# Substitutions in an antibody Fv against a lipoyl-binding domain protein

A glutamate on one strand of the target stood out in the starting complex, with the antibody's CDR-H2 loop hydrogen-bonded around it. The target was a lipoyl-binding domain-containing protein from Lactobacillaceae. All structures were computer models, and the binding outcomes were predicted from them rather than measured.

Target: MNEATYFWTKEIDGKTRVGLTKAGQDELGSIKFANLPSVGDQVTAGKTLMSVEAEKAVSDIDSPVSGKIVAVNPQLDNDFDALNGEAEADAWLVDVQPA

Starting Fv: VH: DVQLQESGPSLVKPSQTLSLTCSVTGDSITRGIWSWIRKFPGNRLEYMGFVTFSGNTGYNPSLKSRISITRDTSKNQYYLDLNSVTTEDTATYYCANGNGRYWGQGTLVTVSA VL: DIVLTQSPATLSVTPGNSVSLSCRASQSVSSNLHWYQQKSHESPRLLIKYASTLESGIPSRFSGSGSGTDFTLSINSVETEDFGMYFCQQRFEGPLTFGGGTKLEIK

Numbering runs sequentially along each chain, which makes that glutamate target E53. Each mutant was built on and compared with the best design so far, called the template.

## 1. Heavy G32K + F53L

The predicted effect of heavy G32K + F53L on affinity was strongly detrimental. In CDR-H1, heavy G32 had grazed target N35, S51 and D60, while heavy F53 lay against target F33–N35 and S51–E53. The mutant could not be placed reliably. Lysine may have crowded the interface, or leucine covered less surface than the ring.

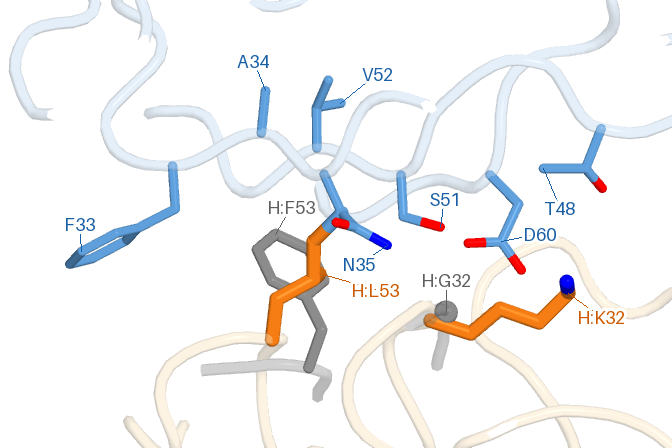
Heavy G32K + F53L near target F33, N35 and S51, with old side chains gray, new ones orange and target residues blue. Only one of the repeated predictions is pictured each time, with dashes for its possible hydrogen bonds; a bond that most other predictions lack is treated as absent in the text.

## 2. Heavy G32H + T52S + S54L

Heavy G32H + T52S + S54L greatly loosened the modeled hold on the target, leaving no dependable pose. Heavy T52 and S54 had both hydrogen-bonded to target E53. Serine retained a hydroxyl, but leucine had none to offer the carboxylate, and histidine again added bulk in place of glycine.

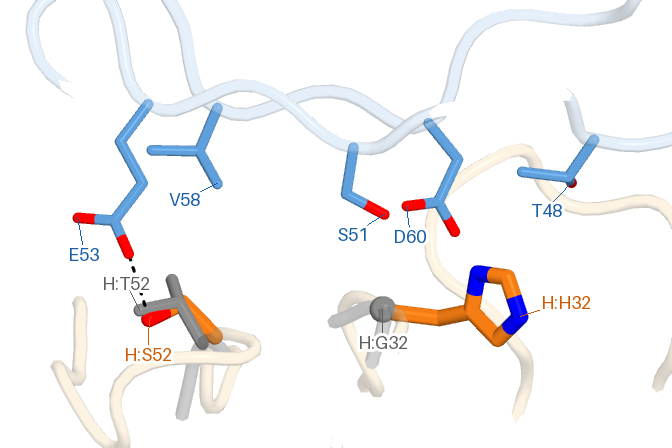
Heavy G32H + T52S near target S51, E53 and D60.

## 3. Heavy R31Y + R101I

With heavy R31Y + R101I, predicted binding went down sharply. Heavy R31 had formed a salt bridge with target D41, and heavy R101 with target D62, besides bonding to the target G46 backbone. The new pose was uncertain, but losing positive charge opposite these acids was a plausible cause.

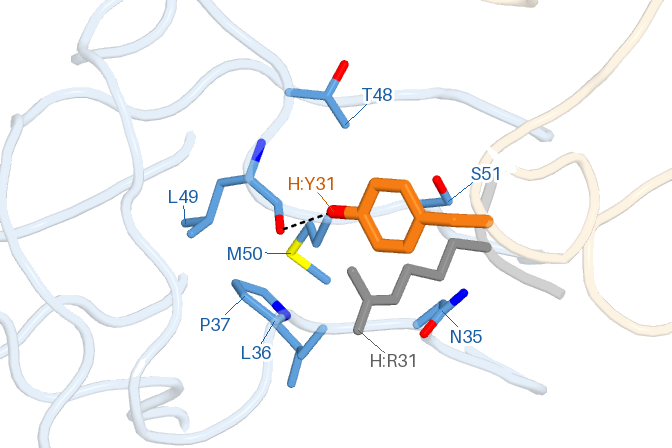
Heavy R31Y near target N35, L36 and P37.

## 4. Heavy N56Y + light K49N + Y50M

The mutant with heavy N56Y + light K49N + Y50M roughly matched the template in predicted affinity. Heavy Y56 gave up the asparagine's hydrogen bond to target E53. Light N49 exchanged a salt bridge to target D62 and a bond to the target G46 backbone for hydrogen bonds to target E3 and D62. Light M50 kept contact with target M1 and added N2. Gains and losses may have canceled, and the template was unchanged.

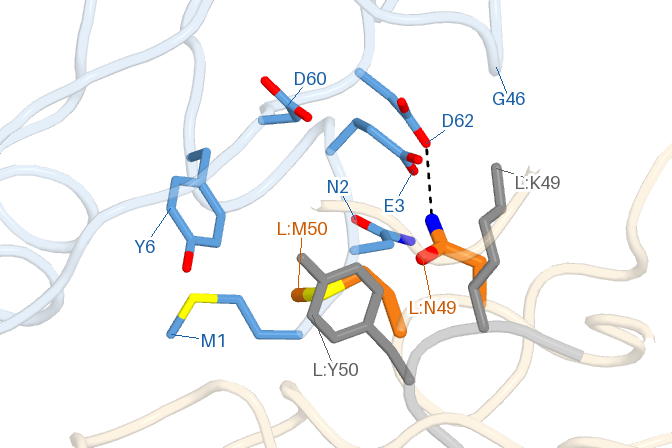
Light K49N + Y50M near target M1, N2, E3 and D62.

## 5. Heavy I33M + S54Q

Following heavy I33M + S54Q, the Fv was expected to bind far less tightly, and its placement was unresolved. Heavy I33 had rested on target V58 and S59, and heavy S54 had bonded to target E53. Both replacements were longer and more flexible, which may have disturbed a close fit.

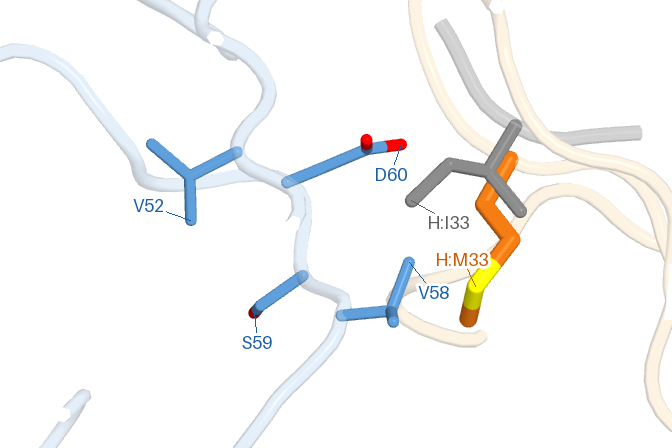
Heavy I33M near target V58, S59 and D60.

## 6. Heavy R31L + I33V + N99L

The heavy R31L + I33V + N99L mutant was a much weaker predicted binder, with no trustworthy pose. The substitutions removed the charge facing target D41, shortened the side chain against target V58 and eliminated the amide bonded to target T48. Any of these could have contributed.

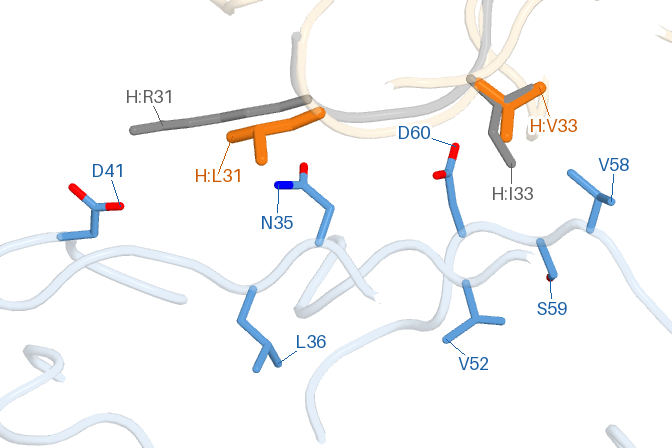
Heavy R31L + I33V, laid onto the template's pose, near target D41, V58 and S59.

## 7. Heavy N99A + light L96A

The computed effect of heavy N99A + light L96A on affinity was strongly beneficial. Heavy A99 lost the hydrogen bond to target T48 but bonded to target D60 through its backbone. Heavy I33 gained contact with target D60, heavy T52 reached target V58, and light G94 formed a backbone-to-backbone bond with target K56.

Light residue 96 made no steady target contact before or after, so any contribution was presumably indirect. Smaller side chains may have let the loops settle closer, although neither substitution was tested alone. This mutant became the template.

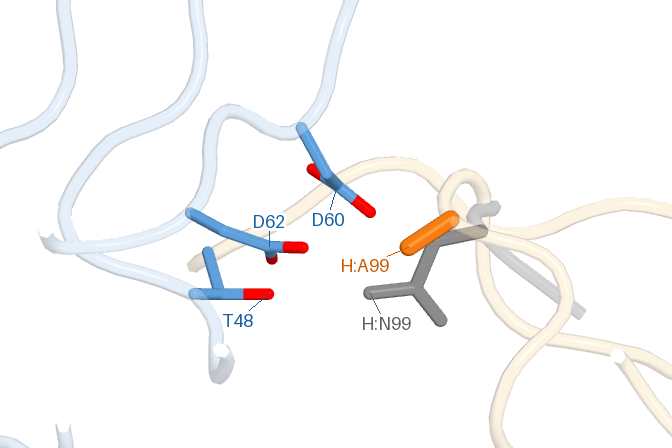
Heavy N99A near target T48, D60 and D62.

## 8. Heavy F50W + light Y50L + T53I

Heavy F50W + light Y50L + T53I tightened the predicted hold on the target. Heavy W50 kept the contact with target V58 using a larger ring. Light L50 only brushed target M1 and Y6, where tyrosine had sat firmly, but light I53 pressed against target N2 and E3, which threonine had merely skimmed. The added nonpolar surface may have outweighed the loss. All three substitutions were carried forward.

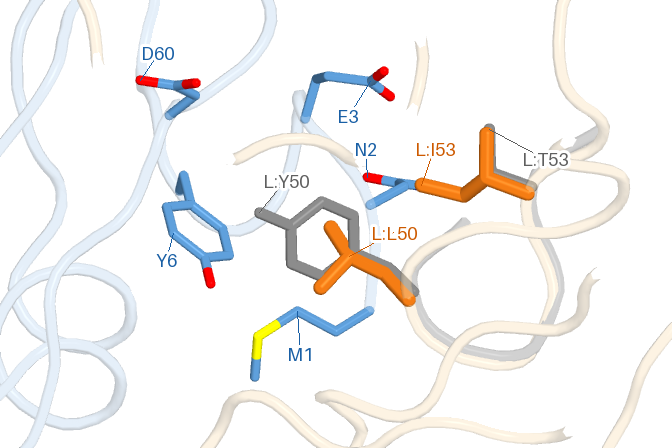
Light Y50L + T53I near target M1, N2, E3 and Y6.

## 9. Heavy S54Y + G98R + light E93W

With heavy S54Y + G98R + light E93W, modeled binding fell steeply. Heavy Y54 traded the bond to target E53 for contact with target F33. Heavy R98 reached target V58, but the backbone bonds from heavy G98 and I33 to target D60 disappeared. Light W93 found no steady partner. The added bulk apparently displaced the loops from target D60.

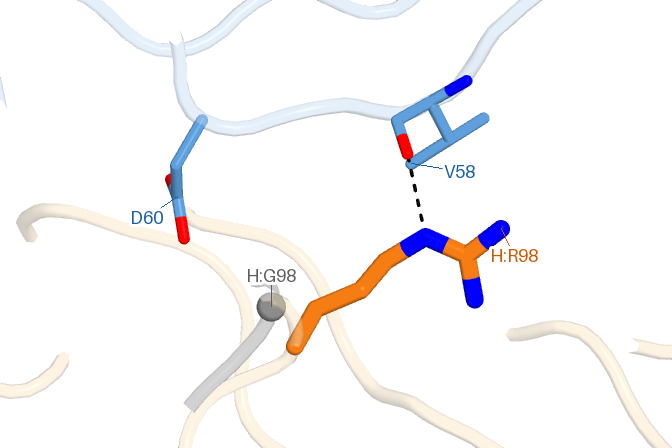
Heavy G98R near target V58 and D60.

## 10. Heavy T30F + I33H

The mutant with heavy T30F + I33H was predicted to underperform the template by a wide margin. Heavy F30 lost a marginal contact with target N35. Heavy H33 added a hydrogen bond to target D60 but left target S51. Heavy R31 gained contacts, while heavy T52 lost its packing against target E53 and V58, and heavy F53 left target F33. The new bonds seemingly did not repay the disruption of CDR-H2.

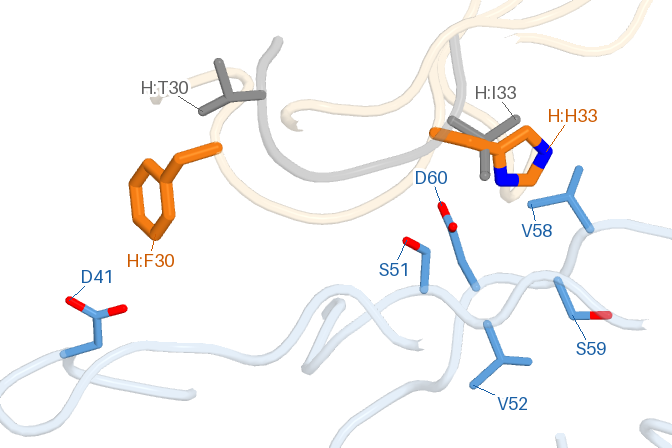
Heavy T30F + I33H near target S51, V58 and D60.

## 11. Heavy F53L + light L50I

After heavy F53L + light L50I, expected binding was far less tight and no pose was convincing. Light L50 had been only marginally engaged, so losing the broad contact of heavy F53 was the likelier explanation.

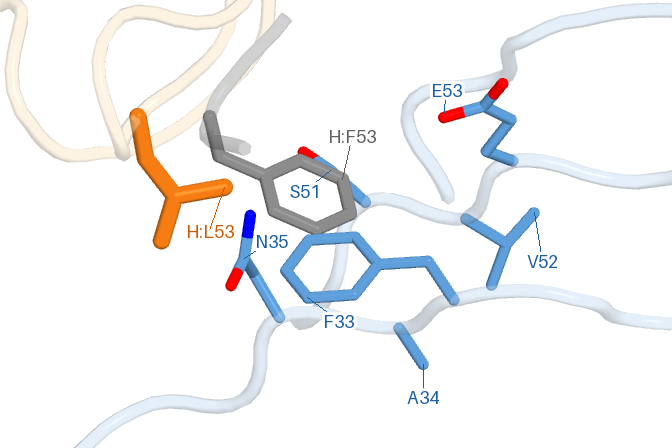
Heavy F53L near target F33, N35 and V52.

## 12. Heavy R31L + light S30R

The heavy R31L + light S30R mutant was a weaker binder in the model. Heavy L31 lost the salt bridge to target D41 and only grazed target N35. Light R30 replaced a hydrogen bond to target E27 with a salt bridge and also contacted target D26. The new ion pair apparently did not compensate for the old one.

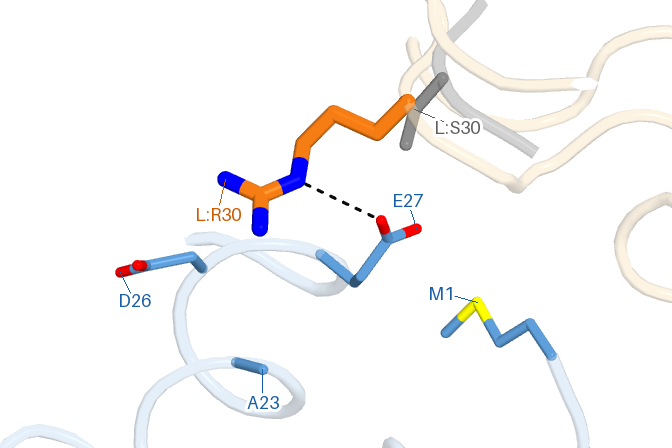
Light S30R near target D26 and E27.

## 13. Heavy F53I + light G94D

The predicted effect of heavy F53I + light G94D was a large loss of affinity. Heavy I53 still touched target F33 and N35 but no longer A34 or S51–E53. Light D94 kept the backbone bond to target K56 and added contact with target A57. This suggested that a branched aliphatic group could not span the strands as the flat ring had.

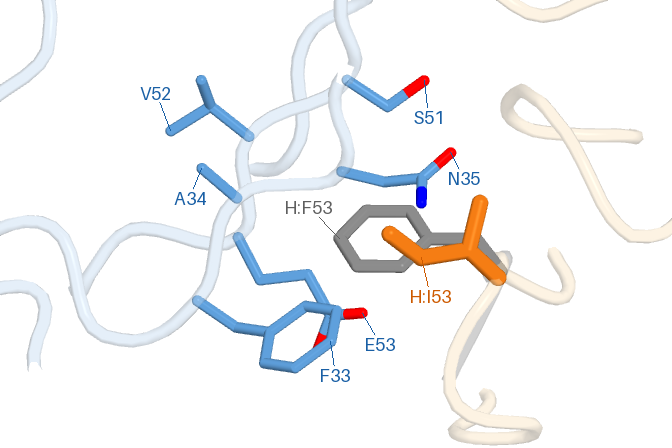
Heavy F53I near target F33, N35, S51 and E53.

## 14. Light N32G + L50F + I53R

Light N32G + L50F + I53R made the computed hold much looser and the pose unreliable. Light I53 had lain against target N2 and E3, while light N32 and L50 had only skirted the target. These modest contacts did not explain so large a loss.

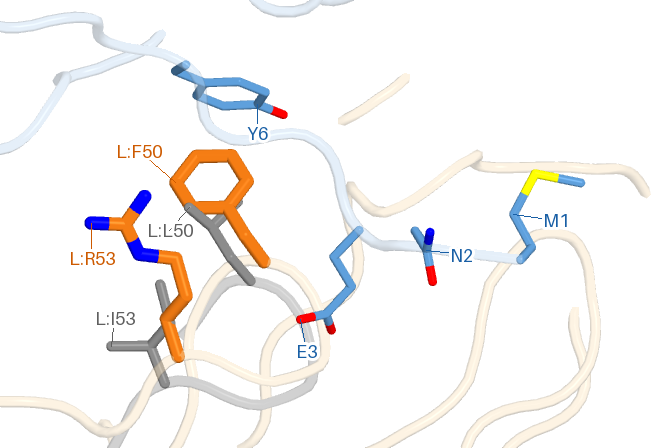
Light L50F + I53R near target M1, N2, E3 and Y6.

## 15. Heavy I33L + F53Y + light K49P

With heavy I33L + F53Y + light K49P, predicted binding dropped markedly and the complex was poorly defined. Proline removed the lysine's salt bridges to target E3 and D62 and may have distorted the framework. That confounded the subtler changes: shifted branching beside target V58 and an added hydroxyl on the ring facing target F33.

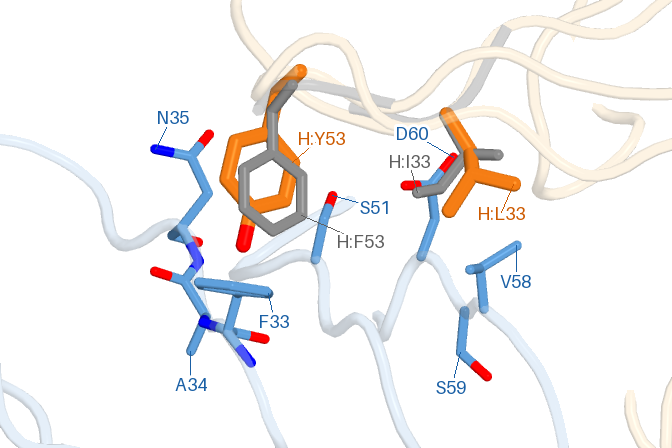
Heavy I33L + F53Y, laid onto the template's pose, near target F33, N35, V58 and D60.

## 16. Heavy F53L + light F92R + E93F

The mutant with heavy F53L + light F92R + E93F fell far short of the template in predicted affinity and lacked a credible pose. Light F92 had contacted target E27, and light E93 had grazed target K56. Arginine might have paired with that glutamate, but the ring at heavy 53 was again missing.

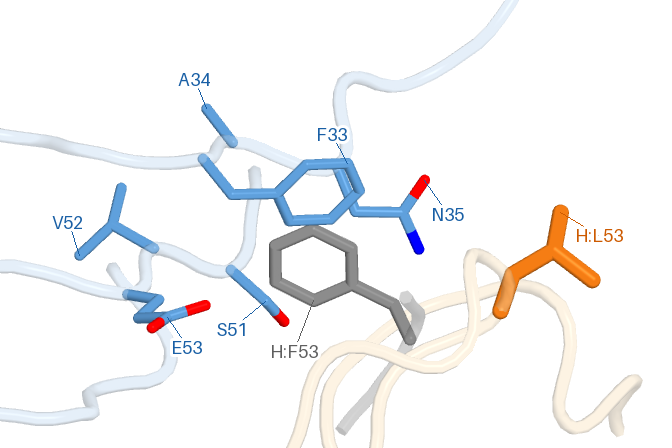
Heavy F53L near target A34, S51 and E53.

## Final design and site preferences

The best design was mutant 8, carrying heavy F50W + N99A and light Y50L + T53I + L96A. It was predicted to bind far better than the starting Fv, with a confidently modeled interface.

Final Fv: VH: DVQLQESGPSLVKPSQTLSLTCSVTGDSITRGIWSWIRKFPGNRLEYMGWVTFSGNTGYNPSLKSRISITRDTSKNQYYLDLNSVTTEDTATYYCANGAGRYWGQGTLVTVSA VL: DIVLTQSPATLSVTPGNSVSLSCRASQSVSSNLHWYQQKSHESPRLLIKLASILESGIPSRFSGSGSGTDFTLSINSVETEDFGMYFCQQRFEGPATFGGGTKLEIK

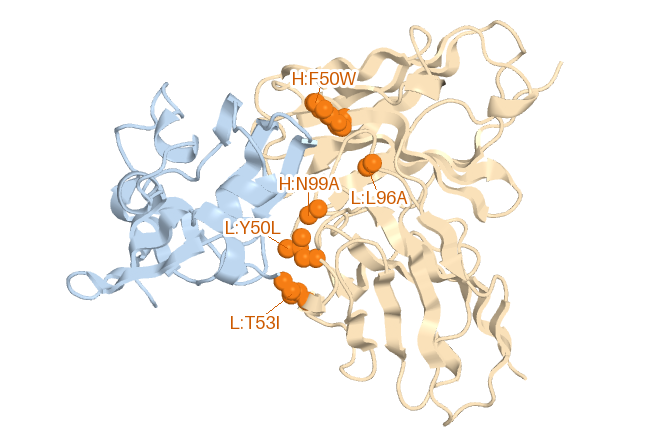
The whole final complex, with the target pale blue, the binder pale orange and side chains differing from the start as orange spheres.

The predictions favored phenylalanine at heavy 53 across the target strands, isoleucine at heavy 33 against target V58, and small hydroxyl side chains at heavy 52 and 54 beside target E53. They also favored compact residues at heavy 98 and 99, whose backbones bonded to target D60, and arginines at heavy 31 and 101 opposite target D41 and D62. Tryptophan at heavy 50 and isoleucine at light 53 formed part of a favorable set, while heavy 56 and light 49 and 50 tolerated some change.

Because substitutions always came in groups, these assignments remained inferences. On that basis, the predictions argued against adding bulk at heavy 32, 54 or 98, replacing heavy I33 or F53, or removing the arginines that faced the target's acids.